Client: The target is a protein adenylyltransferase from Methanomicrobiaceae: MKQVDPTKAILTKEEVISILKKEMPYLKEHFNVSEIALFGSYARDEADIKSDIDILVTYSKTPGMISFMKLENYLTDLFGVKVDLVLKNALRPNIGKSVLNEAMYA

The starting nanobody, numbered sequentially along its chain, is: QVQLVQSGGGLVQAGGSLRLSCAASVRLSSIMFMGWYRQAPGKQRELVADISSGGGTHYADSGKGRFTISRDNAKNTVYLQMNRLKPEDTAVYYCHALFPGGGRKEAWGQGTQVTVSS

Predicted structure:
Amino acid sequence: MKQVDPTKAILTKEEVISILKKEMPYLKEHFNVSEIALFGSYARDEADIKSDIDILVTYSKTPGMISFMKLENYLTDLFGVKVDLVLKNALRPNIGKSVLNEAMYA
Amino acid sequence: QVQLVQSGGGLVQAGGSLRLSCAASVRLSSIMFMGWYRQAPGKQRELVADISSGGGTHYADSGKGRFTISRDNAKNTVYLQMNRLKPEDTAVYYCHALFPGGGRKEAWGQGTQVTVSS
Repeated sequence: MKQVDPTKAILTKEEVISILKKEMPYLKEHFNVSEIALFGSYARDEADIKSDIDILVTYSKTPGMISFMKLENYLTDLFGVKVDLVLKNALRPNIGKSVLNEAMYA
Repeated sequence: QVQLVQSGGGLVQAGGSLRLSCAASVRLSSIMFMGWYRQAPGKQRELVADISSGGGTHYADSGKGRFTISRDNAKNTVYLQMNRLKPEDTAVYYCHALFPGGGRKEAWGQGTQVTVSS
């Protein structure tokens, strides 16, 4: 029996950050992004094939919901892995502490 | 479970006004976006207005200049003030919240009928 393709590599946190750094000019110009960071299982080197990429974002100009979701979709297409985008200013102090501690900024 | 409880709505003559309310079971500061969608018979649900956790507002063209979204953080409530209503505003209006914290986590209100008679 043929194995399901186990060779599809999970992106490393360094690869995610490298891609984000390359994209930063486009993200700033077309999506009004001012800061972007990786957090969650990818930042902790705990991601598996089912893991979503968790991305923290700050905008230079507050987005509408549609533009926010368009950025999420853009990043999902860019990485080929579902991206869960989070507004940094929506973090509550107790929940956000671990996110901010592990965040890796591009 | 986060609950969004809607109130307001009803029947109004063209040119009239209504205010829709949506009370959240959590503090509004924990919600990335709150907004209002509407769905008319035979049409797809469409975004009408949203407000971000930072207070920025955005409006669909169909209600721009006539509709105002606002919030009262003390009451955990978001409002949609609808002025100069037209028959084409007739729809079921849904409150919506988008949350942080992994995966697309959403809550929806129960829906409120708005009927604008000519």

Consultant: All structures and outcomes here are computed predictions, with no experimental check.

Client: What happens with F33W, S53N, H58M and R104N in the nanobody?

Consultant: Predicted affinity is lower. In CDR1, W33 keeps the old ring's contacts with target P63, G64, M65, F68 and L87. But CDR2 positions 53 and 58 lose hydrogen bonds to target N89 and the G64 backbone, and CDR3 position 104 loses its salt bridge to target E72. Any of these could contribute.

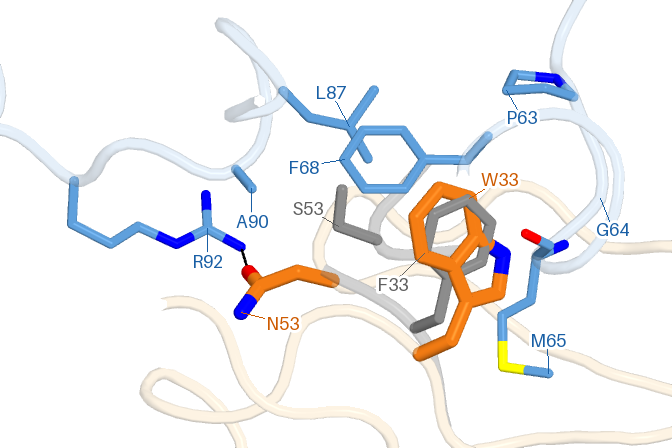
F33W and S53N near target M65, F68 and A90, with old side chains gray, new ones orange and target residues blue. The close-ups each come from a single predicted structure, whose polar contacts are dashed; the text counts only contacts that most of the models share.

Client: And F33G, S53G, L98G and P100K?

Consultant: Predicted affinity is far lower, and the model cannot place the binder reliably. Glycine strips away F33 and CDR3's L98, which both touch target F68, plausibly hollowing out the interface.

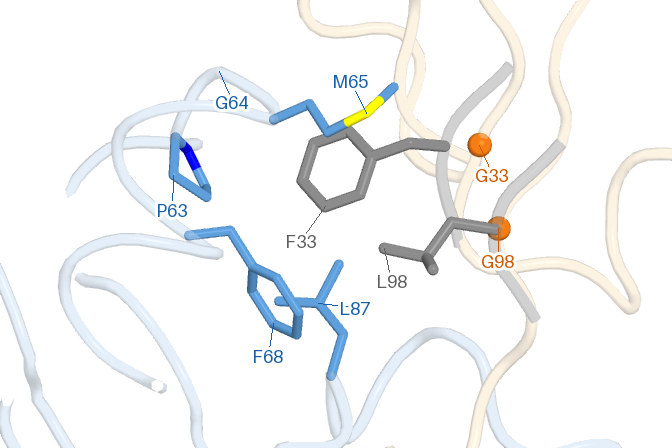
F33G and L98G overlaid on the reference pose, near target M65 and F68.

Client: What about S52T alone?

Consultant: It leaves predicted affinity about the same. In CDR2, serine grazes target T62, while threonine, with its extra methyl, meets L87 to no evident benefit.

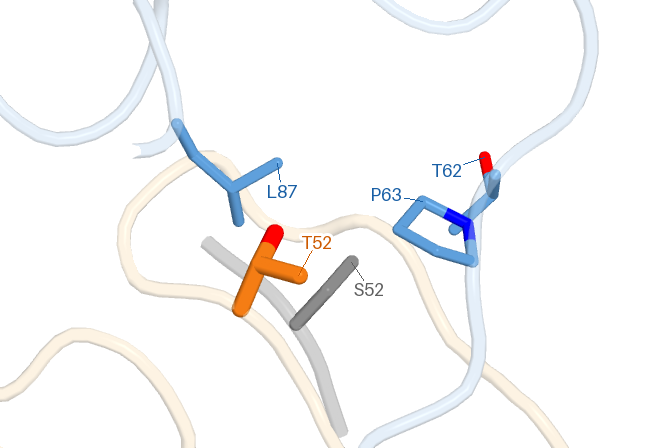
S52T beside target T62, P63 and L87.

Client: M32I with P100T?

Consultant: The pair has lower predicted affinity. CDR1's flexible M32 reaches target F68, V86, L87 and A90, whereas the shorter, branched isoleucine keeps only L87. Position 100 stays marginal, so lost reach at 32 is a likely cause.

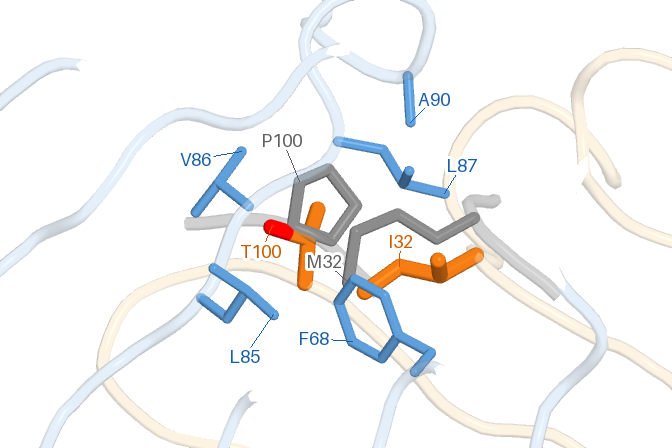
M32I and P100T near target F68, V86, L87 and A90.

Client: How does P100Y fare?

Consultant: Predicted affinity is higher, making this the new reference. The CDR3 proline only brushes target V86 and A90, but tyrosine settles against F39, V86 and I95. Covering that hydrophobic patch apparently outweighs a lost hydrogen bond from the binder's G103 backbone to target D84.

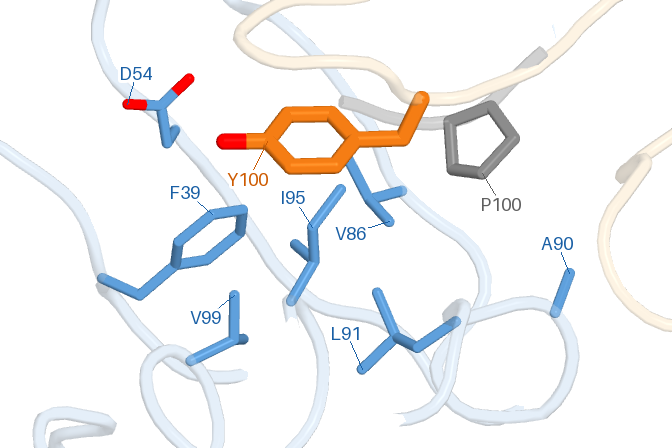
P100Y among target F39, V86 and I95.

Client: Now F33Y and G101N?

Consultant: These give higher predicted affinity, and both carry forward. Y33 retains phenylalanine's contacts and, now bearing a hydroxyl, hydrogen-bonds to the target's P63 backbone. CDR3's N101 just skims target R92 and I95. The new bond is an appealing explanation, though neither change is isolated.

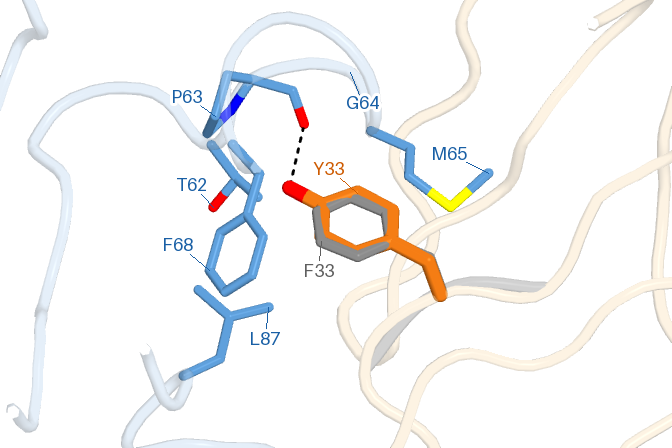
F33Y beside target P63, M65 and F68.

Client: What does Y33E do?

Consultant: Predicted affinity is much lower, with no trustworthy binding arrangement. Glutamate replaces the ring with a charge facing target M65, F68 and L87, a nonpolar surface where burying it is probably costly.

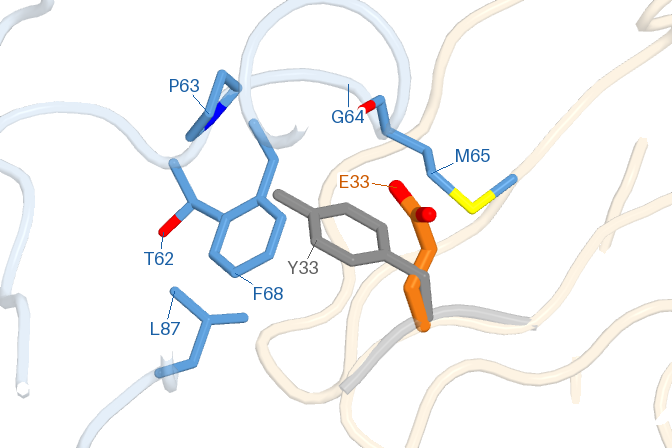
Y33E overlaid on the reference pose, near target M65, F68 and L87.

Client: And S29R, Y33R, S53G and H58Y?

Consultant: The variant has far lower predicted affinity, and its placement is uncertain. Position 33 again trades its ring for a charge, while the side chains hydrogen-bonding to target N89 and G64 are replaced. Their separate effects are unknown.

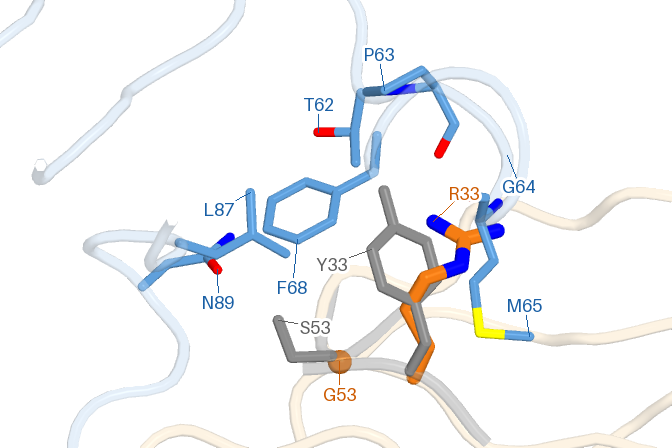
Y33R and S53G overlaid on the reference pose, near target F68 and N89.

Client: G56S?

Consultant: Predicted affinity is essentially unchanged. Serine gives this CDR2 position a contact with target T62 that glycine lacks, apparently too minor to matter. The reference keeps glycine.

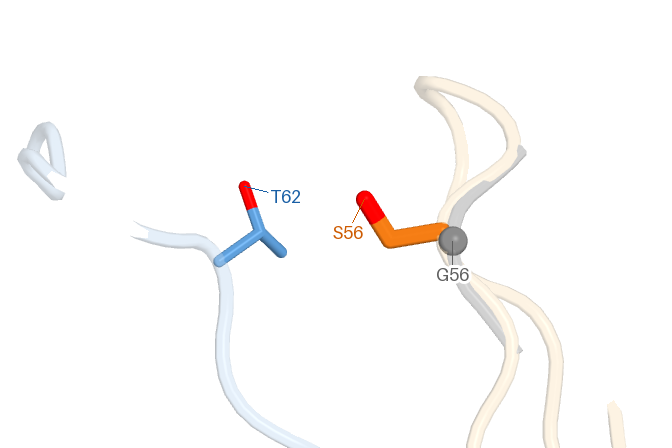
G56S next to target T62.

Client: What about Y33P?

Consultant: Here predicted affinity is far lower. Proline still touches target M65 and F68 but loses P63, G64, L87 and the hydrogen bond. Binder framework residue Y37 also leaves M65. Being nonpolar seems insufficient without an aromatic ring's reach.

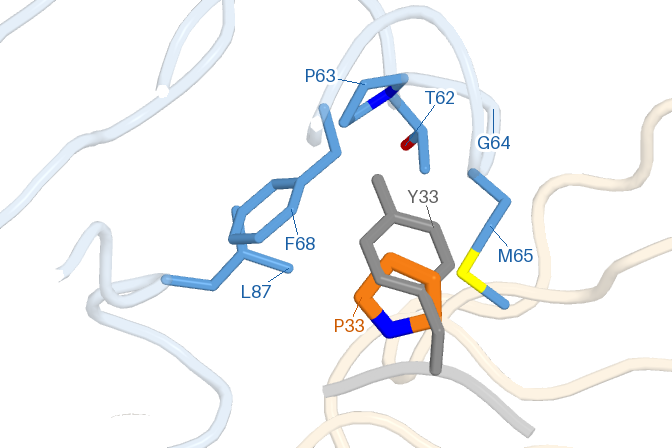
Y33P near target P63, M65 and F68.

Client: How about L98F?

Consultant: Predicted affinity is lower. Both side chains touch target M65, F68 and M69, so that packing does not explain it. Binder R104 now sits near the target's like-charged K82, perhaps because the bulkier ring shifts CDR3.

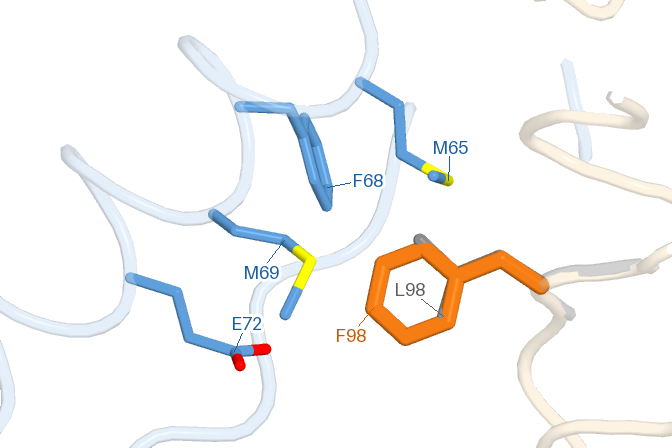
L98F beside target M65, F68 and M69.

Client: V26I and I31L together?

Consultant: They make little difference to predicted affinity. Before and after, these CDR1 positions only graze target R92 and A90 respectively, as expected of conservative changes at the rim.

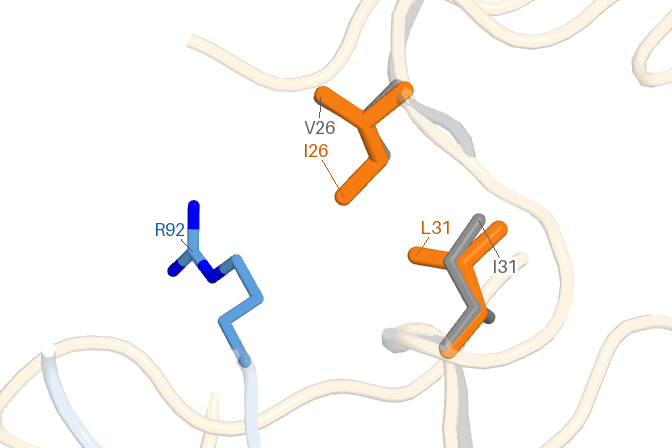
V26I and I31L with target R92.

Client: And Y100N?

Consultant: That gives lower predicted affinity. The small, polar asparagine keeps target V86 but gives up F39 and I95, supporting the idea that this patch prefers a large ring.

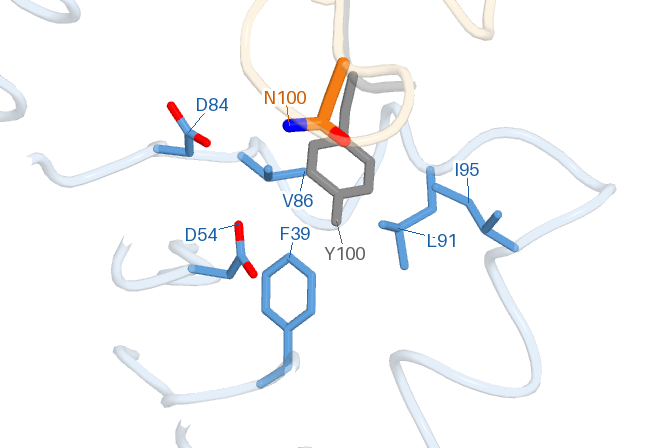
Y100N near target F39, V86 and I95.

Client: What of G103N with R104Y?

Consultant: Predicted affinity comes out lower. N103 finds no lasting partner. Y104 hydrogen-bonds to target E72 but lacks arginine's salt bridge and M69 contact, suggesting that a neutral donor is a poorer match for this acidic spot.

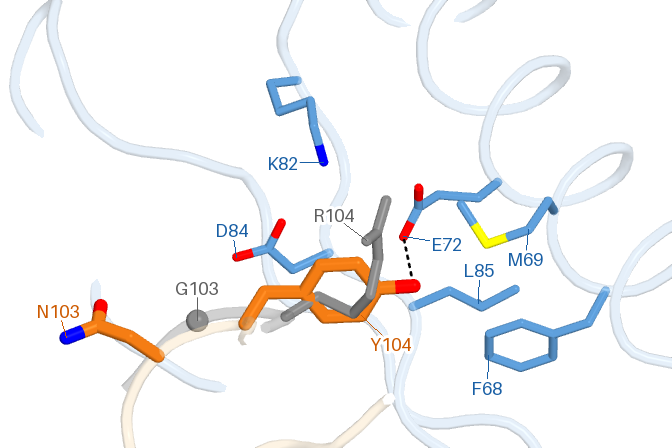
G103N and R104Y near target M69, E72 and D84.

Client: Next, S30W, S53V, G56S and G103R?

Consultant: Predicted affinity is higher, and all four enter the reference. CDR1's W30 extends serine's contact with target R92 to P93. V53 rests against target N89 and A90 without the former hydrogen bond, S56 meets target T62, and R103 forms a salt bridge with target D52. G56S was neutral alone, so the gain probably lies among the other three.

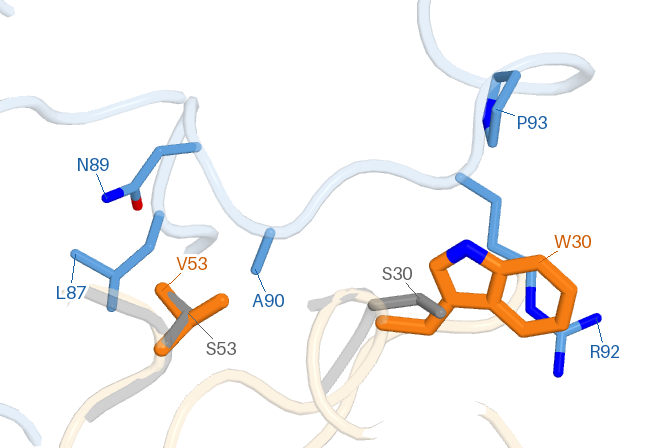
S30W and S53V near target N89, A90, R92 and P93.

Client: Then V53F, G54T, H58M and R104Y?

Consultant: This variant's predicted affinity is lower. F53 adds target L87 and T54 brushes target T62, but M58 loses the hydrogen bond to the target's G64 backbone. The salt bridges from binder 103 and 104 also vanish, so polar losses may outweigh the added packing.

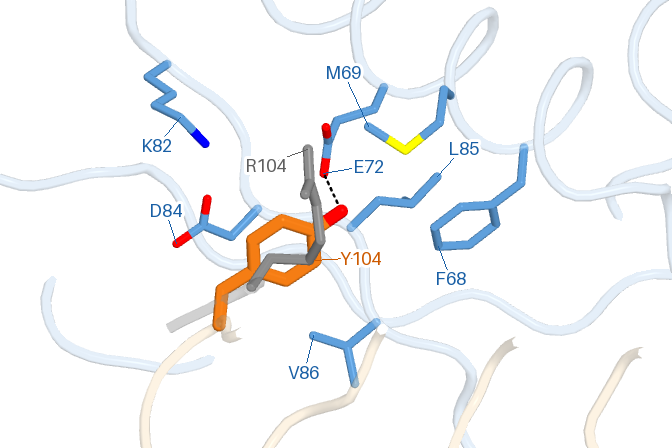
R104Y near target M69, E72 and D84.

Client: S29K, Y33I, D50N and H58W?

Consultant: Much lower predicted affinity follows. K29 stays peripheral, and I33 retains only target M65 and F68. CDR2's N50 preserves aspartate's hydrogen bond to the target's M65 backbone but loses its packing, while W58 leaves target P63 and G64 for I66. The grip on this stretch appears to loosen.

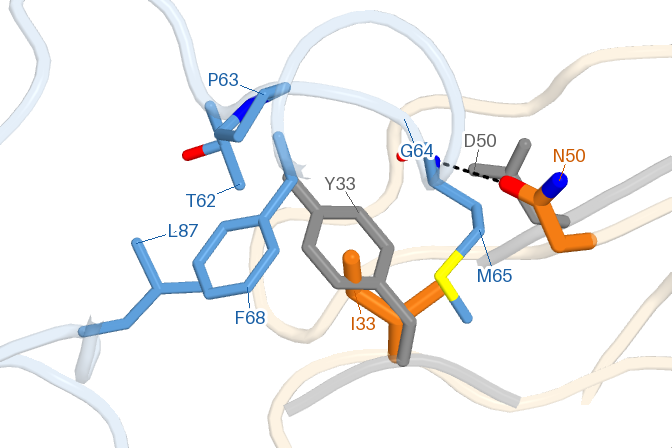
Y33I and D50N near target P63, G64, M65 and F68.

Client: What about Y33S, D50G, S56Y and Y100F?

Consultant: Predicted affinity is again far lower. S33 and G50 scarcely reach target M65, and both lose their hydrogen bonds. Y56 still meets target T62. F100 adds target L91, I95 and V99 to F39 and V86, so the trouble more likely lies at 33 and 50.

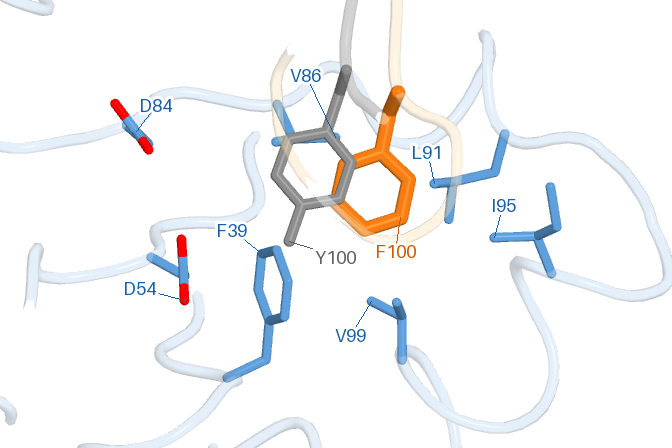
Y100F among target F39, V86, L91 and I95.

Client: And D50L, G54D, L98I and R104K?

Consultant: The set has much lower predicted affinity. L50 cannot hydrogen-bond to the target's M65 backbone as aspartate does, and I98 loses target F68 and M69. K104 keeps the salt bridge to target E72 but drops M69 and D84. A new hydrogen bond from binder D54 to target T62 evidently cannot compensate.

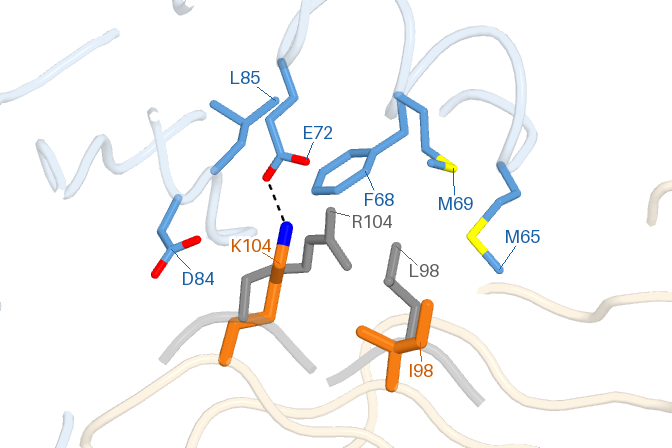
L98I and R104K near target M65, F68, M69 and E72.

Client: Which design comes out best overall?

Consultant: The one combining S30W, F33Y, S53V, G56S, P100Y, G101N and G103R, with a confidently modelled interface and far higher predicted affinity than the start: QVQLVQSGGGLVQAGGSLRLSCAASVRLSWIMYMGWYRQAPGKQRELVADISVGGSTHYADSGKGRFTISRDNAKNTVYLQMNRLKPEDTAVYYCHALFYNGRRKEAWGQGTQVTVSS

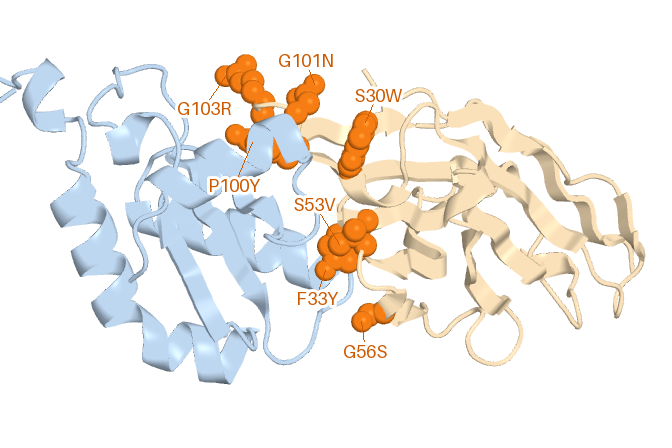
The final complex, with the target pale blue, the binder pale orange and changed side chains as orange spheres.

Client: So what does this target want from a binder?

Consultant: The predictions favor hydrophobic coverage of target M65, F68 and L87, centred on an aromatic ring at binder 33. Tyrosine there also bonds to the P63 backbone. Binder M32 and L98 flank it, and a ring at 100 covers target F39 and V86.

Around that core, they favor binder D50 and H58 for backbone hydrogen bonds, R104 for target E72 and R103 for target D52, with W30 and V53 adding packing, though this evidence comes from combined changes.

They argue against charged or small residues at 33, a small polar residue at 100, phenylalanine at 98, and probably trading away the polar anchors for extra nonpolar contact.